# Mutating a minibinder against ATP synthase subunit epsilon

The target was F0F1 ATP synthase subunit epsilon from Terriglobia.

Target sequence: MKLTVWLPTEILLDEEVIRIKAEAQNGWFGMLPRHIDFVTALVPGVLRFQRPGQPEEYLAVDRGILIKCGPDVKISTRNAFRGASLEQLKTEVEKQFREREELEKKARAFEAKLETDLVRRLLEEEKSA

Starting binder: SDIVKEQKEIMEEAKKILKEHGVKITEEYVSDDGIPLAYVFDIPEEKKEEVFREMAKKALGKN

Co-folded model of the target and the binder:
């Protein structure tokens, strides 16, 4: 698996990794099947990653996009930085806490409706195809 | 609210780019308020680099 992180001015990361895990609100894509290709928007948060034979490392990311294509995970974000301290990185992204809460509340309220709306959309798409 | 608006814009552009390259979206995960959370797709190997490059440009900052 390869993790590539693009900033507007440079490639911050381009590493072979054995694991990538998002914290908190970005953790939604961790619930997706392992072998699918997908795209998701990132909110400010922390990612964990691990290179072969190395301890876990941490990456703070700002808003952006994550694309998974087979073994390739590519992130494009306006700002990101590496760090050894999870708490330090969490502090750097905490300024967005109120907006995260708002998104989390909307997502939770939506989960009660999600199953119904998703089933209806899937049925409509199947009939249209 | 700025986060929500920007997330919608990023995902709308991602969907547009996928469709422009003839990439099929097989599943959509959408929030209560109509905010796209994720698109699952099937992409041919030869299209991967170009699609990522275009999405990255849009996400990085044509503000």

All structures and outcomes here were computed, with designs judged at their predicted interfaces, and none was measured.

## Round 1: D2Y+I3L

D2Y+I3L ranked about level with the starting design and was not kept. In the binder's first helix, Y2 removed a like-charge pairing with target E99 but only grazed target R63. L3 retained isoleucine's contact with R63 while losing target E99 and L103, so a gain and a loss may have cancelled.

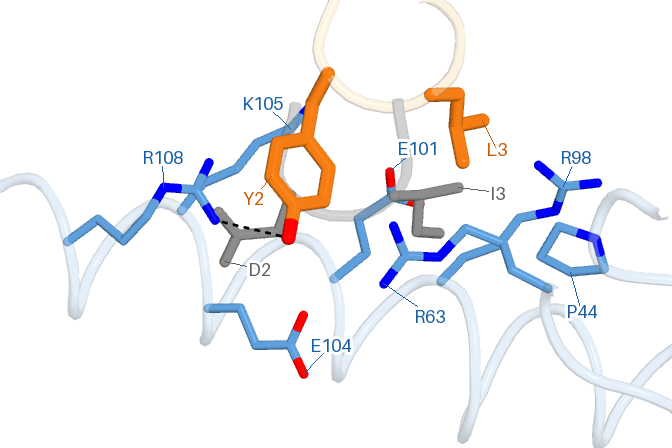
D2Y and I3L near target R63, E101 and R108, with old side chains gray, new ones orange and target residues blue. Throughout, dashed lines are the polar contacts of just the one model drawn; only those that persist from model to model count as bonds in the text.

## Round 2: Q7L+A38Q

The predicted effect of Q7L+A38Q was negative. Binder L7 added target V43 to an existing contact with A41, and Q38, on the binder's second strand, leaned against target F38 and T40, where alanine had made little contact. These additions did not explain the decline.

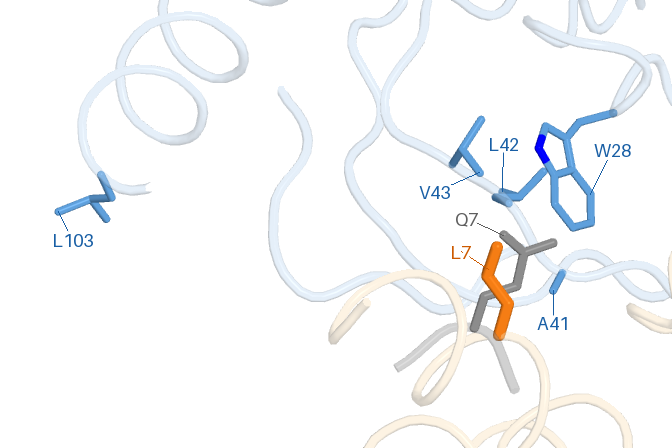
Q7L with target A41, L42 and V43.

## Round 3: F52N+L60R

F52N+L60R scored far below the starting design. In the binder's second helix, N52 gained target C69 but lost phenylalanine's contact with I67. R60 traded target P8, S76 and T77 for W6, and binder A56 lost its hydrogen bond with target S76. Polar replacements probably suited these hydrophobic positions poorly.

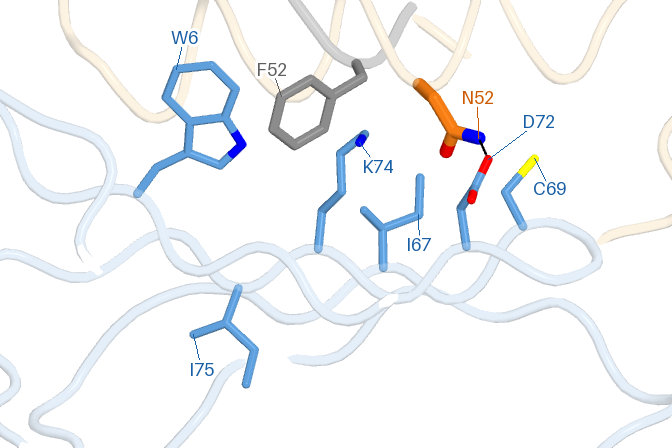
F52N with target I67, C69 and K74.

## Round 4: I10Y+F52M

I10Y+F52M ranked higher and became the best design so far. In the first helix, binder Y10 lay against target R63 and G64, whereas isoleucine had touched A41, G64 and I65. Binder M52 kept target I67 and K74 and added C69 and D72, perhaps because a flexible chain could follow the surface better than a ring.

The gain came despite a lost salt bridge between binder E49 and target K74, and neither mutation could be credited alone.

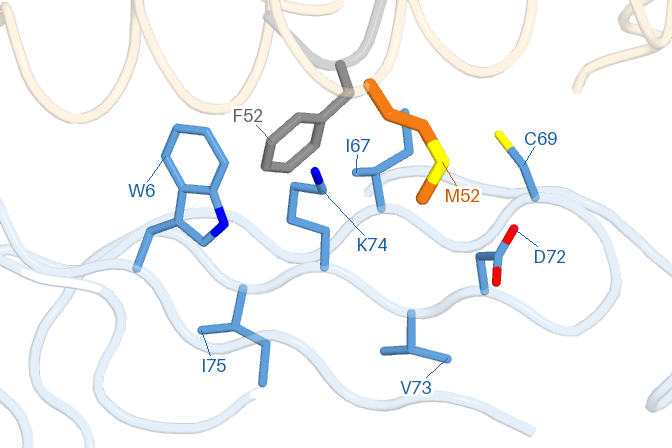
F52M with target I67, C69, D72 and K74.

## Round 5: A56T+N63Q

The predicted effect of A56T+N63Q was positive, making this the best design so far. Binder A56 had touched target W6 and hydrogen-bonded with S76. T56 rested against W6, K74 and S76 and hydrogen-bonded with the latter two, while binder M52 gained a backbone hydrogen bond with K74.

Threonine's methyl and hydroxyl groups plausibly suited this partly polar surface. Binder position 63 had no lasting target contact before or after, so A56T was the likelier contributor, though it was never tried alone.

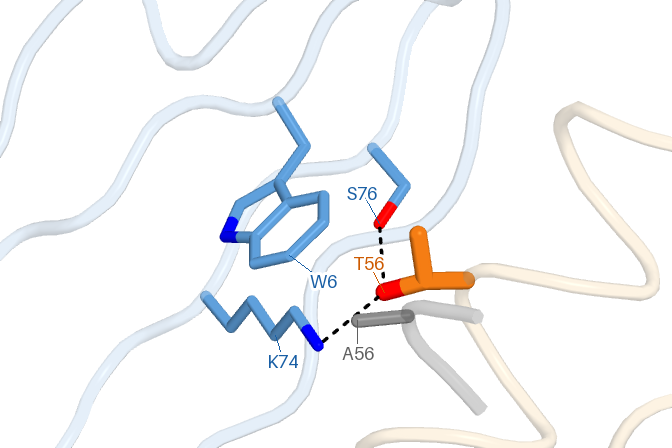
A56T with target W6, K74 and S76.

## Round 6: D2W+K5W

D2W+K5W ranked worse than the best design so far, now the round 5 design. Binder W2 touched target R78 in place of R108, and W5, like the lysine before it, found no stable partner. The binder settled differently, and its E6 lost a salt bridge with target R63. The added bulk apparently offered little in return.

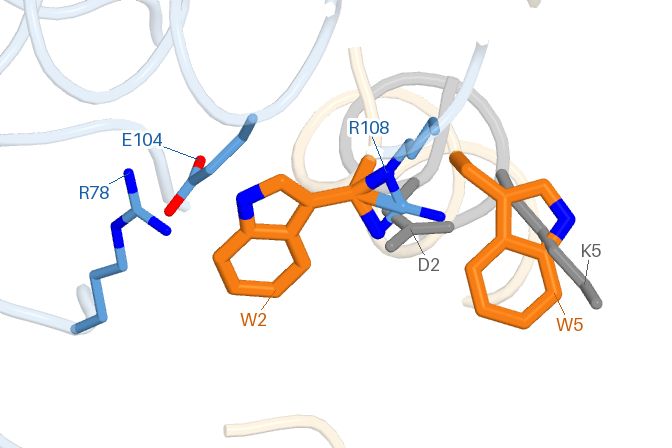
D2W and K5W with target R78, E104 and R108, the old binder overlaid on the new pose.

## Round 7: E6F+V40W

E6F+V40W scored below the best design so far. Binder F6 touched target V43 and R63 but could not replace glutamate's salt bridges with R63 and R108. On the second strand, binder W40 left target I36 for F38 and L114. The new aromatic contacts may not have repaid the lost charge pairing.

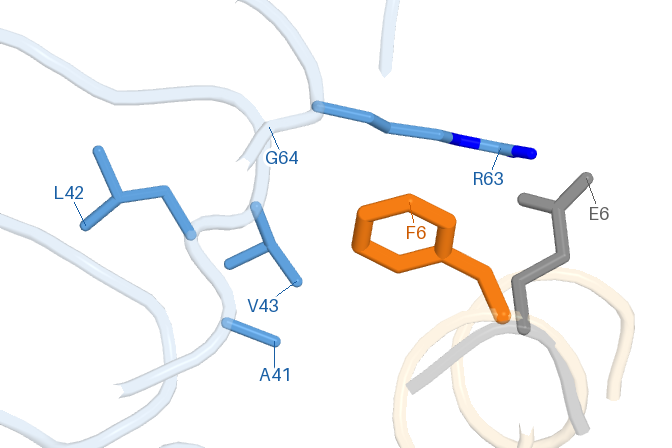
E6F with target V43 and R63, the old binder overlaid on the new pose.

## Round 8: D2Y+I3L

Tried on the round 5 design, D2Y+I3L again left the ranking essentially unchanged and was not adopted. Binder Y2 gave up aspartate's contact with target R108 and only brushed E99. Binder L3 reached target P44, R63 and E99, where isoleucine had merely skimmed V43. Extra contact at this helix tip brought no evident net benefit.

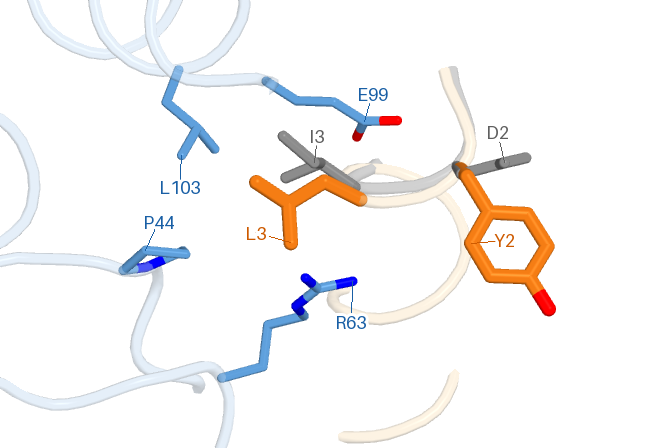
D2Y and I3L with target P44, R63 and E99, the old binder overlaid on the new pose.

## Round 9: F41D+K48E

F41D+K48E had a strongly negative predicted effect. Binder F41 had formed a backbone hydrogen bond with target D37 and nestled against F38, V39, I67 and C69. D41 held none of these, and the binder moved. Binder E48 left target C69 for a salt bridge with K74, which probably could not compensate for replacing a hydrophobic anchor with a charge.

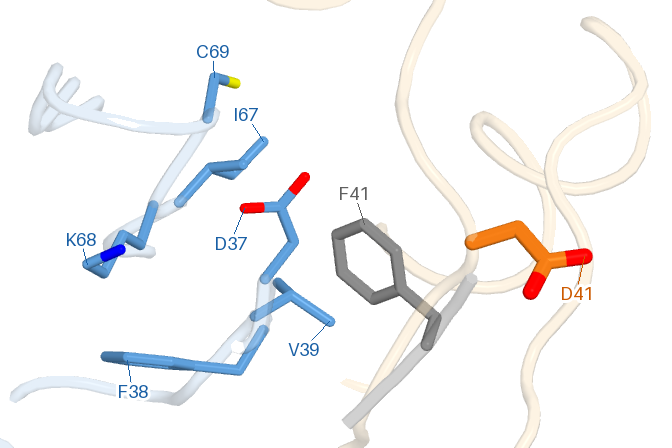
F41D with target D37, F38, V39, I67 and C69.

## Round 10: V40E+M52I

V40E+M52I ranked lower than the best design so far. Binder E40 still touched target I36, but brought a charge to that nonpolar neighbour. Binder I52 lost methionine's contact with target D72 and its backbone hydrogen bond with K74, and binder T56 also lost its bond with K74. The shorter, branched side chain may have fitted less well.

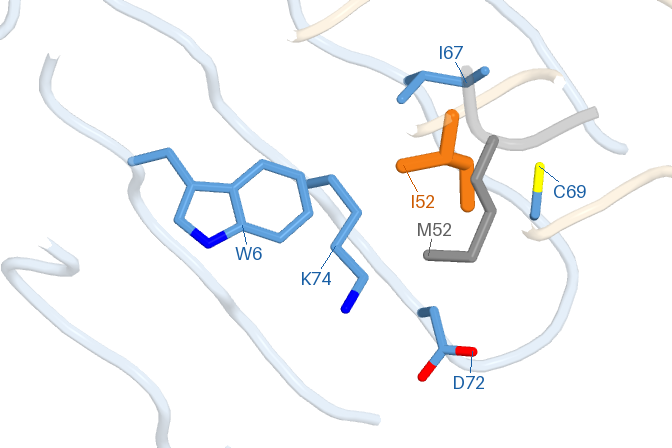
M52I with target I67, C69, D72 and K74.

## Round 11: M52W+L60A

The design carrying M52W+L60A also ranked worse. Binder W52 kept target I67 and K74 but lost C69, D72 and the backbone hydrogen bond. Binder A60 scarcely reached the target, whereas leucine had covered W6, L7, P8, S76 and T77. One side chain was possibly too bulky and the other too small.

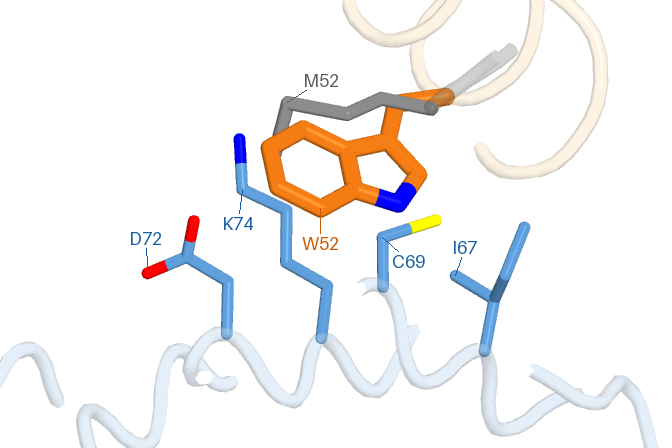
M52W with target I67, C69, D72 and K74.

## Round 12: V40N+M55W

V40N+M55W scored far below the best design so far. Binder N40 remained against target I36, and W55, in the second helix, added target I65 to methionine's V39 and I67. Elsewhere, binder Y10, Y29 and A38 lost target R63, L32 and W28, respectively. Crowding by tryptophan or a polar group beside I36 could have contributed, but the contacts did not clearly explain so large a drop.

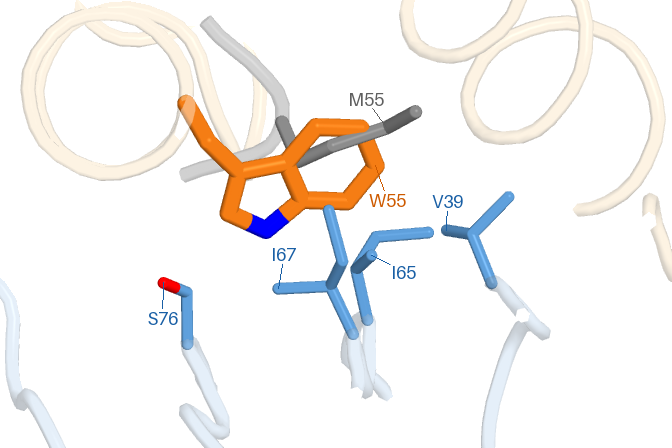
M55W with target V39, I65 and I67.

## Round 13: L18R+Y29K

For L18R+Y29K, the predicted effect was negative. Binder L18, in the first helix, had lightly touched target V39, and Y29, on the first strand, had rested on target L32. Neither charged replacement held a target contact, perhaps because those partners were nonpolar. The binder also repositioned, breaking the salt bridge between its E6 and target R63.

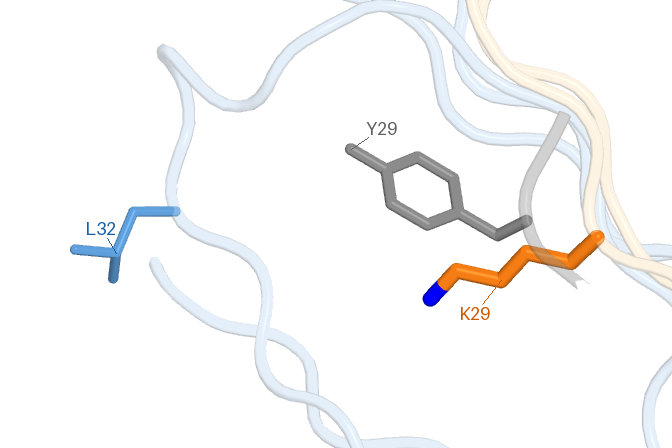
Y29K with target L32.

## Round 14: Y39P+L60I

Y39P+L60I ranked far lower, and the binder could not be placed reliably on the target. Binder Y39 had formed a backbone hydrogen bond with target V39. Proline lacks an amide hydrogen and fits strands poorly, so it probably disrupted this pairing. Isoleucine might also have disturbed binder L60's fit around target W6 and P8, but the uncertain structure could not show this.

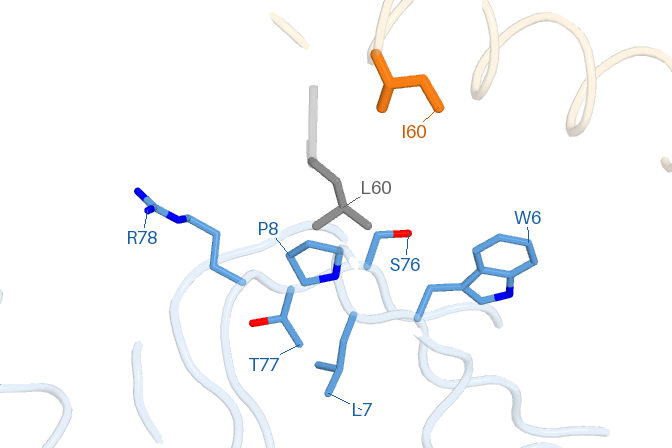
L60I with target W6, P8, S76 and T77, the variant overlaid on the earlier design's pose.

## Round 15: Y29H+L37I

Y29H+L37I scored about the same as the best design so far, which stayed in place. Binder H29 exchanged contact with target L32 for a hydrogen bond with D117. Binder I37 left target W28 for F110 and K113 but preserved the backbone hydrogen bond with T40. These exchanges appeared roughly even.

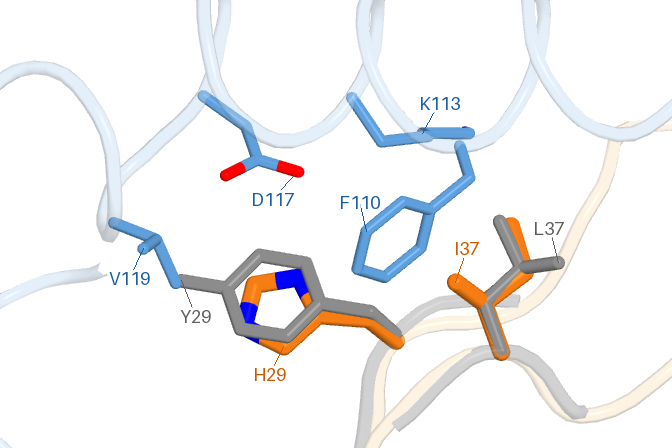
Y29H and L37I with target F110, K113 and D117, the old binder overlaid on the new pose.

## Round 16: Y10F+Y29D

Y10F+Y29D ranked below the best design so far. Binder Y10 had touched target A41, R63, G64 and I65, whereas F10 lay against V39, I65 and I67 in an altered pose. Binder D29 left target L32 to hydrogen-bond with N26, and binder E6 lost its salt bridge with target R63. Tyrosine's hydroxyl may have favored the position beside R63, though either mutation could have caused the movement.

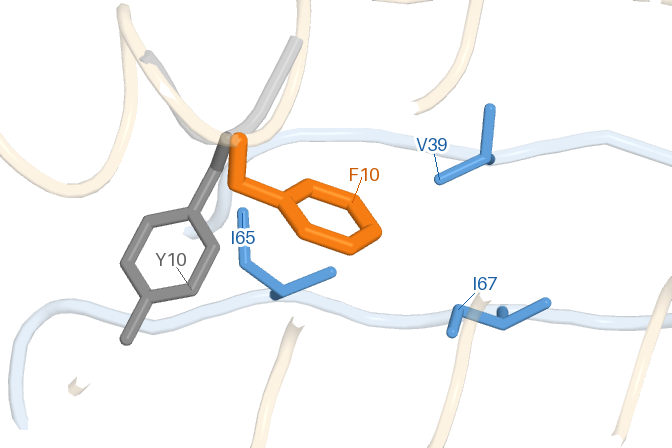
Y10F with target V39, I65 and I67, the old binder overlaid on the new pose.

## The final design: I10Y+F52M+A56T+N63Q

The round 5 design was the best overall, ranking above the start with a confidently predicted interface.

Final binder: SDIVKEQKEYMEEAKKILKEHGVKITEEYVSDDGIPLAYVFDIPEEKKEEVMREMTKKALGKQ

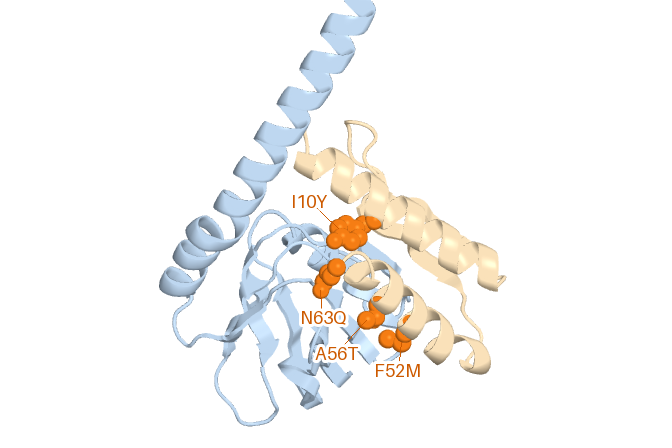
The final complex, with the target pale blue, the binder pale orange and side chains that differ from the start as orange spheres.

## What the predictions favored

Because mutations came in pairs, preferences at single positions remained inferences. The predictions favored a binder strand hydrogen-bonded through its backbone, with L37, Y39 and F41 meeting target T40, V39 and D37. Nonpolar side chains were preferred there: valine at binder position 40 beside target I36, and an aromatic at 41 against target F38, V39, I67 and C69.

In the binder's second helix, the favored arrangement was flexible methionine at 52 and 55 over target I67, small, hydrogen-bonding threonine at 56 beside target K74 and S76, and leucine at 60 against target W6 and P8. In the first helix, it was tyrosine at 10 near target R63 and G64, with glutamate at 6 pairing with target R63 and R108.

The predictions argued against proline in the binder's pairing strand, charged or polar replacements at 40, 41, 52 and 60, and shrinking L60. Every design that added tryptophan ranked lower, and several that gained contacts did no better, so preserving backbone pairing and hydrophobic fit appeared to matter more than adding bulk.